An antibody Fv against 5-carboxymethyl-2-hydroxymuconate Delta-isomerase

The surface this antibody covered on 5-carboxymethyl-2-hydroxymuconate Delta-isomerase, from Gammaproteobacteria, centred on one face of a helix and the glycine-containing loop after it, with neighbouring helices supplying a polar rim. No binding was measured; every structure and outcome here is a computed prediction.

Target sequence: MPHCVIEYARSLADKCDLSELLRRVHQAAFDSGLFGLEDIKTRALAVDHYLTGSGHAEFVHINLKILSGRSAEQKQQLSQRVLGAAVSFLGDLIASCSVEVSDMDRASYAKKVS

Starting design: VH: QVQLVQSGAEVKKPGSSVKVSCKASGGSINSYRISWVRQAPGQGLEWMGWITPLLGFTNYAQKFQGRVIITADESSNTAYMELNSLKSEDTAVYYCAKPLYYETDDGLTETTLALDIWGQGTMVTVSS VL: DIVLTQTPLSLPVSLGDQASISCRSSQSVNPDSNWNQPHWYLQKPGQSPKLLIYKISNRASGVPDRFSGSGSGTDFTLKISRVEAEDLGVYFCSQADEDHRITFGAGTKLELK

Structure prediction before any mutation:
């Protein structure tokens, strides 16, 4: 149910192992205690056309789409944990890294598990 | 409904190694974090470490750092704990366990490090 | 790492007594964390530990309502309202730190007088 969507500047793929970034974000989301491990879906999307205000030009933005119902404090701890994991891996490769938490409407969310 | 079934008892000499297996049934081992906990005769519980099998990350208690290796094999649905350089004080029952997934009052699935399902335990005896 | 101090280490009781077991943590619990909350286990002779109470006060599936947990900050308590023979054994508390490293208390043996 949580969708961890990583947007990254395409050139970053030549500079680090994005599969490791995915694993670290996935583990950080699990470590929050807010989700079962098998419910977490983590993916990375390359951004071909972008502009940043930094001289480094590389960026990562992570949107954590979760079912509504968590407190502000729970969401803050989730975003800070995921940010910490991402920054620890990326280091000086990026000009900015950001994480947001988006509530998904529970009444309209639909899922099938086989 | 997941069950954890461990390998049989072992007798080892000091300085050797032991590798205990923990096979999951009724569910994929990749769905859980697996902890290893030991208990010397007449003593309390001692956490050794965990693995997240899906992702390959481990965390070891400081006491065992450098001597313990925790691994997992998806194809056999089995986690392993290897303890090296065995000493007589390593004589203990070794357990594997998985955390509880629980449902909140609002119907959300969450988890904690409360160990819900335990293997039956594996006695390891270290003697000359 | 977190240190958990259980008291008493041995608790003699008669069947039907109320029993109370204490667990004190070296760190104040983070009330906003799912993983930092203490838990309670019972281990009967010759058996694997069994989860009784998770996150301070929630009974695990199949645990009778005579078991209750409470506490905050550094002080946590397990109570048994009326001890039965099947409740005898060793009780452990546990807690995880921010790195998800687990600590157990030394145990409290609940035994007949």
């Amino acid at each position: 149910m949580p969708h961890c969507v990583i947007e990254y500047a395409r050139s970053l793929a030549d500079k680090c192992d994005l599969s490791e970034l995915l694993r670290r974000v996935h583990q950080a989301a699990f470590d929050s205690g807010l989700f079962g491990l098998e419910d977490i879906k983590t993916r990375a999307l390359a951004v071909d056309h972008y502009l940043t205000g930094s001289g480094h030009a590389e960026f990562v933005h992570i949107n954590l789409k979760i079912l509504s119902g968590r407190s502000a404090e729970q969401k803050q701890q989730l975003s800070q944990r995921v940010l910490g994991a991402a920054v620890s891996f990326l280091g000086d490769l990026i000009a900015s890294c950001s994480v947001e938490v988006s509530d998904m409407d529970r009444a309209s969310y639909a899922k099938k598990v086989s | 409904q997941v069950q954890l079934v461990q390998s049989g008892a072992e007798v080892k000499k000091p300085g050797s190694s032991v590798k205990v297996s923990c096979k999951a049934s009724g569910g994929s081992i990749n769905s859980y974090r697996i902890s290893w906990v030991r208990q010397a005769p007449g003593q309390g519980l001692e956490w050794m470490g965990w693995i997240t099998p899906l992702l390959g990350f481990t965390n070891y208690a400081q006491k065992f750092q450098g001597r313990v290796i925790i691994t997992a094999d998806e194809s056999s649905n089995t986690a392993y704990m290897e303890l090296n350089s065995l000493k007589s004080e390593d004589t203990a029952v070794y357990y594997c366990a998985k955390p509880l997934y629980y449902e909140t009052d609002d119907g959300l699935t969450e988890t904690t490090l409360a160990l819900d399902i335990w293997g039956q335990g594996t006695m390891v005896t270290v003697s000359s | 790492d977190i240190v958990l101090t259980q008291t008493p280490l041995s608790l003699p009781v008669s069947l039907g007594d109320q029993a109370s077991i204490s667990c004190r943590s070296s760190q104040s619990v983070n009330p906003d964390s799912n993983w930092n909350q203490p838990h309670w286990y019972l281990q009967k002779p010759g058996q694997s530990p069994k989860l009784l109470i998770y996150k301070i006060s929630n009974r695990a599936s199949g645990v009778p309502d005579r078991f209750s947990g409470s506490g905050s900050g550094t002080d946590f308590t397990l109570k048994i309202s009326r001890v039965e023979a099947e409740d005898l054994g060793v009780y452990f508390c546990s807690q995880a730190d921010e790195d998800h490293r687990i600590t157990f208390g030394a145990g409290t043996k609940l035994e007949l007088k």

Numbering is sequential along each chain. Binder residues carry VH or VL, and unlabelled residues belong to the target. At the start, VH CDR-H2 lay against R23 to Q27, VH R33 formed a salt bridge with D31, and VH CDR-H3 stretched from F30 across the loop to R70 and R106. The VL loops met D31, G33, E73 and R81. Each mutant was built on, and compared with, the best design so far, called the working design.

The first mutant was VH N30F/L54F/Y101F. VH N30 had grazed L37, VH L54 had rested on it, and VH Y101 had lain against F30 and G36 while hydrogen bonding to the L37 backbone. It seemed from the prediction that this mutant bound far less strongly than the starting design, and it was dropped. The three phenylalanines respectively brushed L37, brushed H26 and kept only the G36 contact. A poorer hold on L37 may have contributed, but no single change could be blamed.

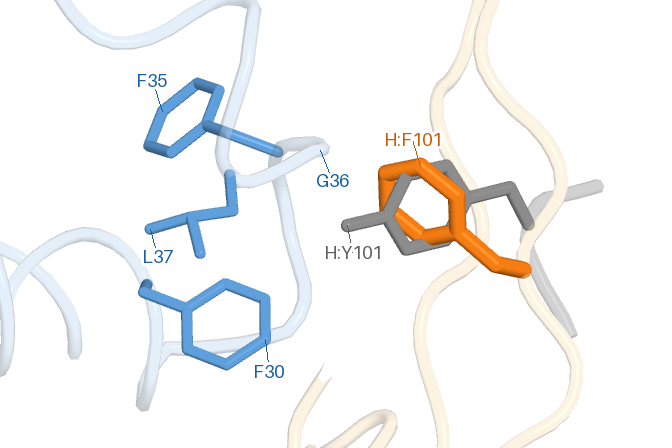
VH Y101F beside F30, F35, G36 and L37, with the old side chain gray, the new one orange and target residues blue. In every panel, a dashed line is a polar contact in that particular model; the text follows the consensus of the predictions, so the two can differ.

VH Y101V altered that tyrosine alone, at its contact with F30, G36 and L37. When we introduced it, what we saw was steady predicted binding, so the tyrosine stayed. Valine hardly reached G36 and some nearby packing was lost, while VH T109 and VH T111 gained hydrogen bonds to R70 and the F35 backbone, respectively. The ring and its hydroxyl appeared dispensable.

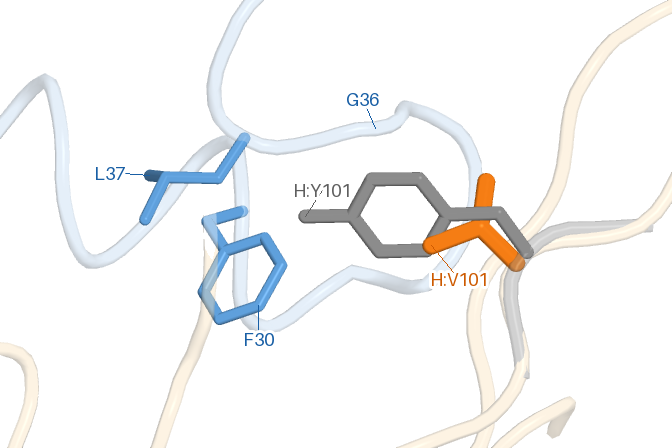
VH Y101V with target F30, G36 and L37.

VH T111W replaced a CDR-H3 threonine that sat against F30 and G33 and shared a backbone-to-backbone hydrogen bond with G33. With this change, the working design was predicted to be outperformed as a binder, and the mutant took its place. Tryptophan kept those contacts and added a hydrogen bond to the F30 backbone. An indole probably suited this spot because it offers both a broad face and an NH donor where glycine leaves the main chain accessible.

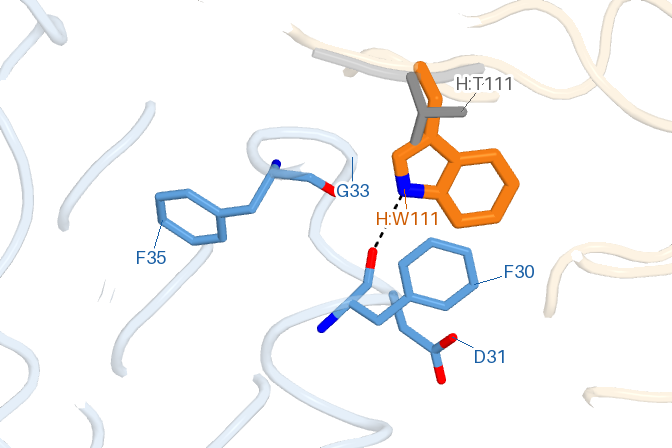
VH T111W with target F30, D31, G33 and F35.

Next door, VH E110V changed a glutamate that leaned on L34 and formed a salt bridge with R70. The mutant was expected to be about as able to bind as the working design, and was not kept. Valine preserved the L34 contact, but the salt bridge went, as did two hydrogen bonds elsewhere. The ion pair may have been worth little, as often happens when water competes for both charges.

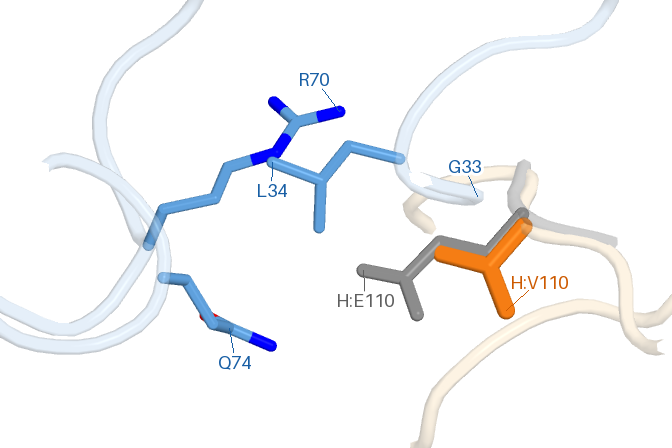
VH E110V with target G33, L34, R70 and Q74.

VH Y101M returned to the CDR-H3 tyrosine, which now touched G36 and bonded to the L37 backbone. The prediction marked this change as roughly affinity-neutral, and the working design stood. Methionine only skimmed G36. Like valine, it gave up the hydrogen bond at no evident cost, suggesting that this side chain carried little of the interface.

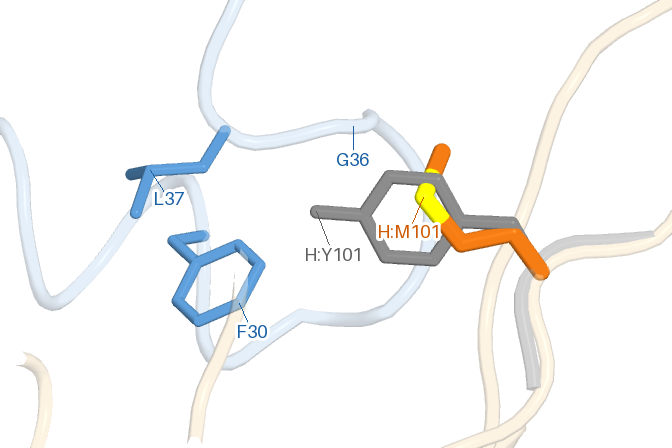
VH Y101M with target F30, G36 and L37.

In CDR-L3, VL E98P replaced a glutamate that held R81 through both a backbone hydrogen bond and a salt bridge. The mutant seemed, as modelled, to bind more strongly than the working design, and it was carried forward. Proline retained the backbone bond without the salt bridge, and VL W35 came away from S32. The main chain was probably what mattered for holding R81, though the contacts did not explain the gain.

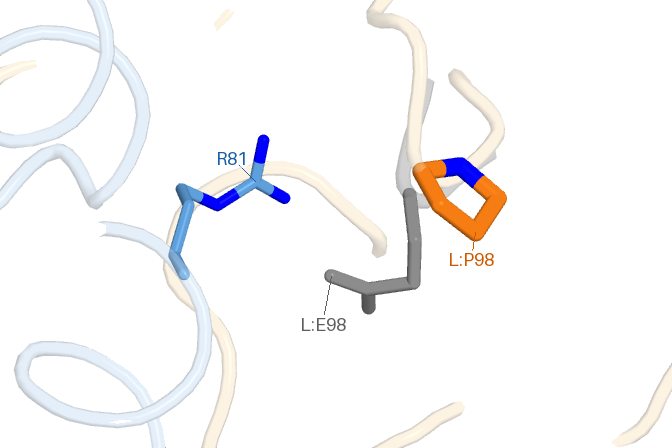
VL E98P with target R81.

The next mutant combined VH D106W/W111D with VL N30T. The VH D106 backbone had bonded to R106, and VL N30 had lightly touched Q77. VH W111 had covered F30 and G33, bonding to their backbones and by now to that of F35. On introducing these changes, we saw much looser computed binding, and none was kept. VH W106 lay against R106, VL T30 grazed E73 and Q77, and VH D111 retained only packing against F30. The salt bridge to R70 also disappeared. Aspartate cannot donate a side-chain hydrogen bond to a carbonyl and is costly to bury, making it a plausible culprit, although it was never tested alone.

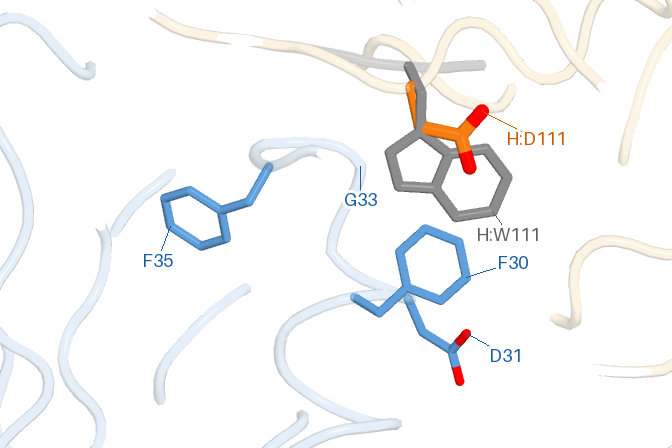
VH W111D with target F30, D31, G33 and F35.

VH L113D came together with VL N30D/P98L. VH L113, in CDR-H3, had made no lasting target contact, VL N30 in CDR-L1 had just reached Q77, and VL P98 had held R81 through its backbone. With these changes in place, the working design was surpassed in predicted binding, and all three were adopted. VL D30 hydrogen bonded to Q77, VL L98 added packing against R81 to the backbone bond, and VH D113 still had no steady partner on the target. VH W111 lost its bond to F35. Either new contact might have helped, as might an indirect effect on CDR-H3, but this mutant could not separate them.

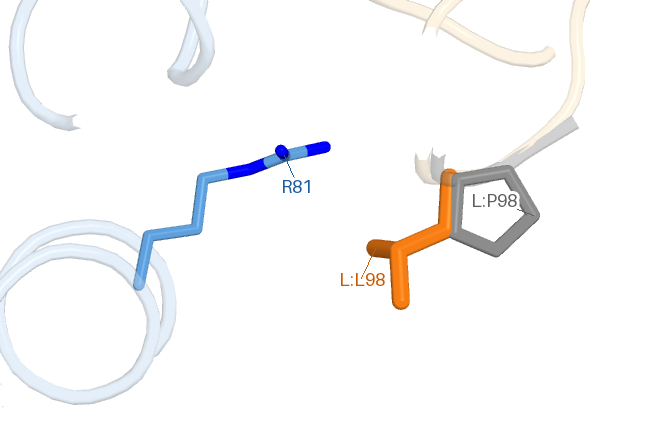
VL P98L with target R81.

VH Y101W/T109K/W111F reworked CDR-H3. VH Y101 had contacted G36 and L37, VH T109 had brushed L34 to G36, D39 and R70, and VH W111 had packed and bonded at F30 and G33. The changes were expected to leave the antibody less able to bind, and were discarded. VH W101 had no stable target contact, while VH K109 gained a salt bridge to D39 and a backbone bond to R70. VH F111 kept the G33 bond but lay over G33, F35 and G36, letting go of F30. That loss may have outweighed the new polar contacts, though the three effects were entangled.

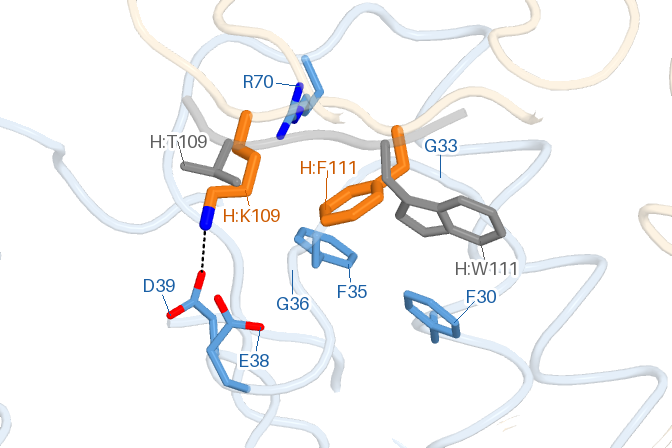
VH W111F and VH T109K with target F30, G33, F35, G36, E38, D39 and R70.

In CDR-H2, VH L55Y changed a leucine nestled against R23, H26 and Q27. The prediction classed it as affinity-reducing, so leucine remained. Tyrosine still lay against R23 and H26 and gained a hydrogen bond to H26, but lost Q27. The smaller, branched side chain probably fitted between these helical turns better than a flat ring.

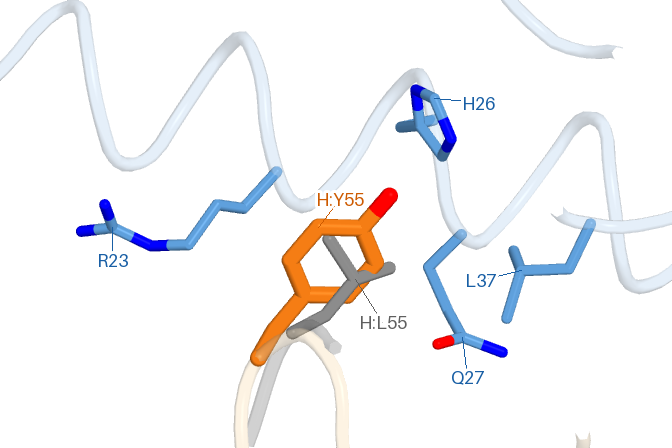
VH L55Y with target R23, H26, Q27 and L37.

Also in CDR-H2, VH W50Y replaced a tryptophan with only a glancing contact to Q27. It seemed from the model that the mutant bound about as strongly as the working design, which was retained. Tyrosine made no persistent target contact, and presumably there had been little to lose.

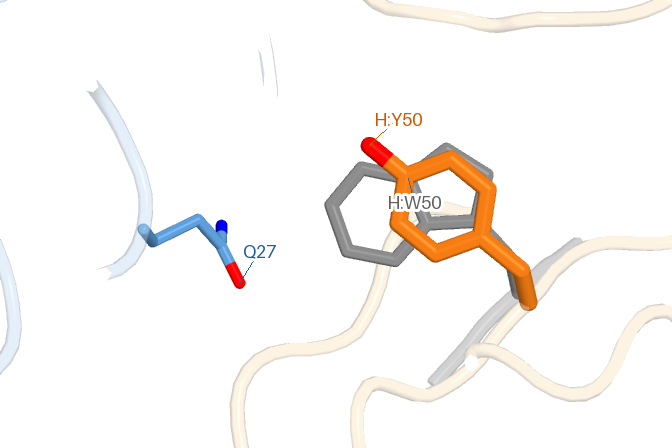
VH W50Y with target Q27.

VL H100Q altered a CDR-L3 histidine that rested on D31 and hydrogen bonded to its backbone. When we introduced it, predicted binding loosened, and histidine was kept. Glutamine made the same kinds of contact, and VH T52 even gained packing against Q27, so the contacts did not account for the loss. The rigid ring may simply have fitted better than a flexible amide.

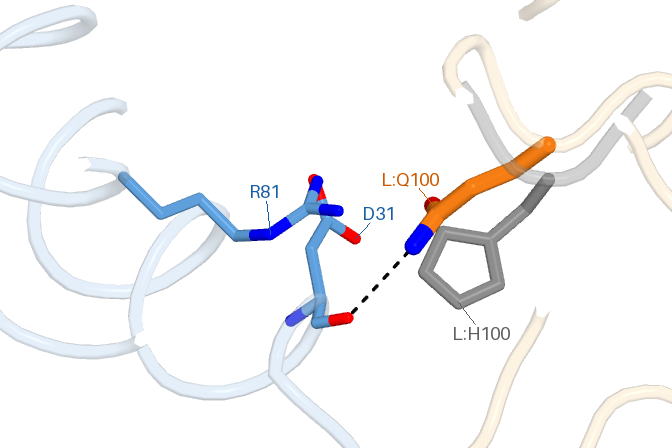
VL H100Q with target D31 and R81.

VL D30N restored the original asparagine where aspartate had been hydrogen bonding to Q77. With this change, the working design was about matched in predicted binding, and aspartate stayed. Asparagine only brushed E73 and Q77, which suggested that the Q77 bond was not by itself the source of the earlier three-change gain.

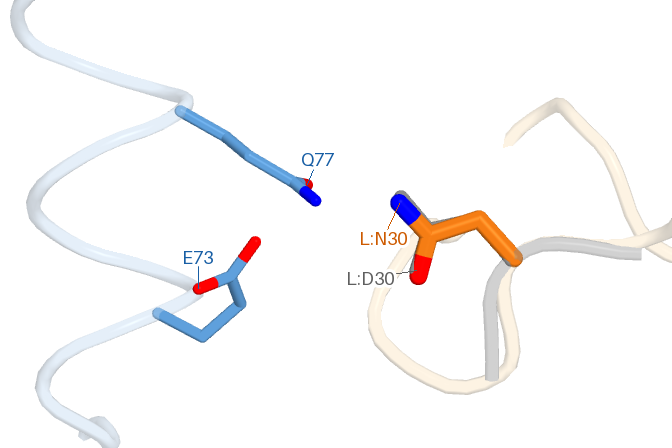
VL D30N with target E73 and Q77.

VL L98D replaced the leucine that lay against R81 and bonded to it through the backbone. The mutant was expected to leave the antibody about as able to bind, and leucine was retained. Aspartate lost the packing but kept the backbone bond, as had every residue tried there. Leucine's packing thus looked dispensable too, raising the possibility that VH L113D had helped indirectly, although that change was never isolated.

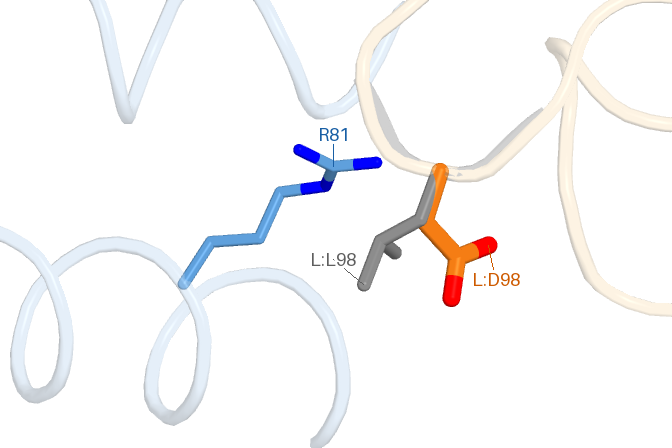
VL L98D with target R81.

The best design overall carried VH T111W/L113D and VL N30D/E98L. It was predicted to bind far better than the start, and its interface was modelled with confidence.

Final design: VH: QVQLVQSGAEVKKPGSSVKVSCKASGGSINSYRISWVRQAPGQGLEWMGWITPLLGFTNYAQKFQGRVIITADESSNTAYMELNSLKSEDTAVYYCAKPLYYETDDGLTEWTDALDIWGQGTMVTVSS VL: DIVLTQTPLSLPVSLGDQASISCRSSQSVDPDSNWNQPHWYLQKPGQSPKLLIYKISNRASGVPDRFSGSGSGTDFTLKISRVEAEDLGVYFCSQADLDHRITFGAGTKLELK

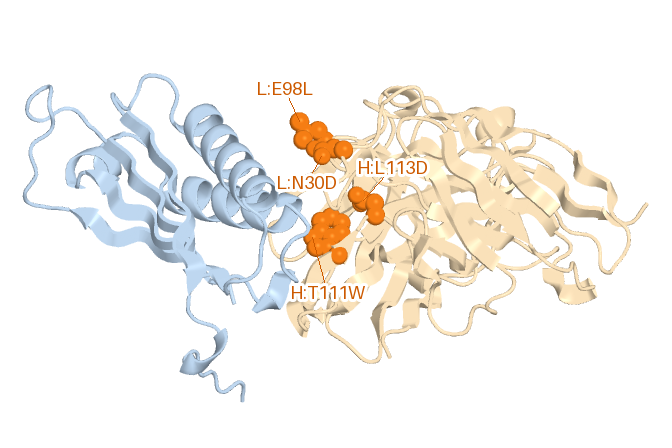
The whole final complex, with the target pale blue, the binder pale orange and side chains that differ from the start as orange spheres.

For this target, the predictions favored a binder that covered F30 and engaged the backbone from there to G33. Tryptophan at VH 111, a broad ring with a hydrogen-bond donor, had the clearest support. They also preferred a compact leucine to tyrosine at VH 55, against R23, H26 and Q27, and histidine to glutamine at VL 100, against D31. At VL 98 the constant feature was a backbone bond to R81, with proline, leucine and aspartate all appearing in better designs than the original glutamate. VH R33 on D31, VH F57 on the helix and VH L108 between L67, R70 and R106 persisted but were never tested.

VH 50, VH 101, VH 110 and VL 30 tolerated the single changes tried, and the salt bridges to R70 and R81 appeared to add little. The predictions argued against combinations that replaced VH W111 or put phenylalanine at VH 30, 54 and 101 together, and against trading close packing on the helix for an extra hydrogen bond.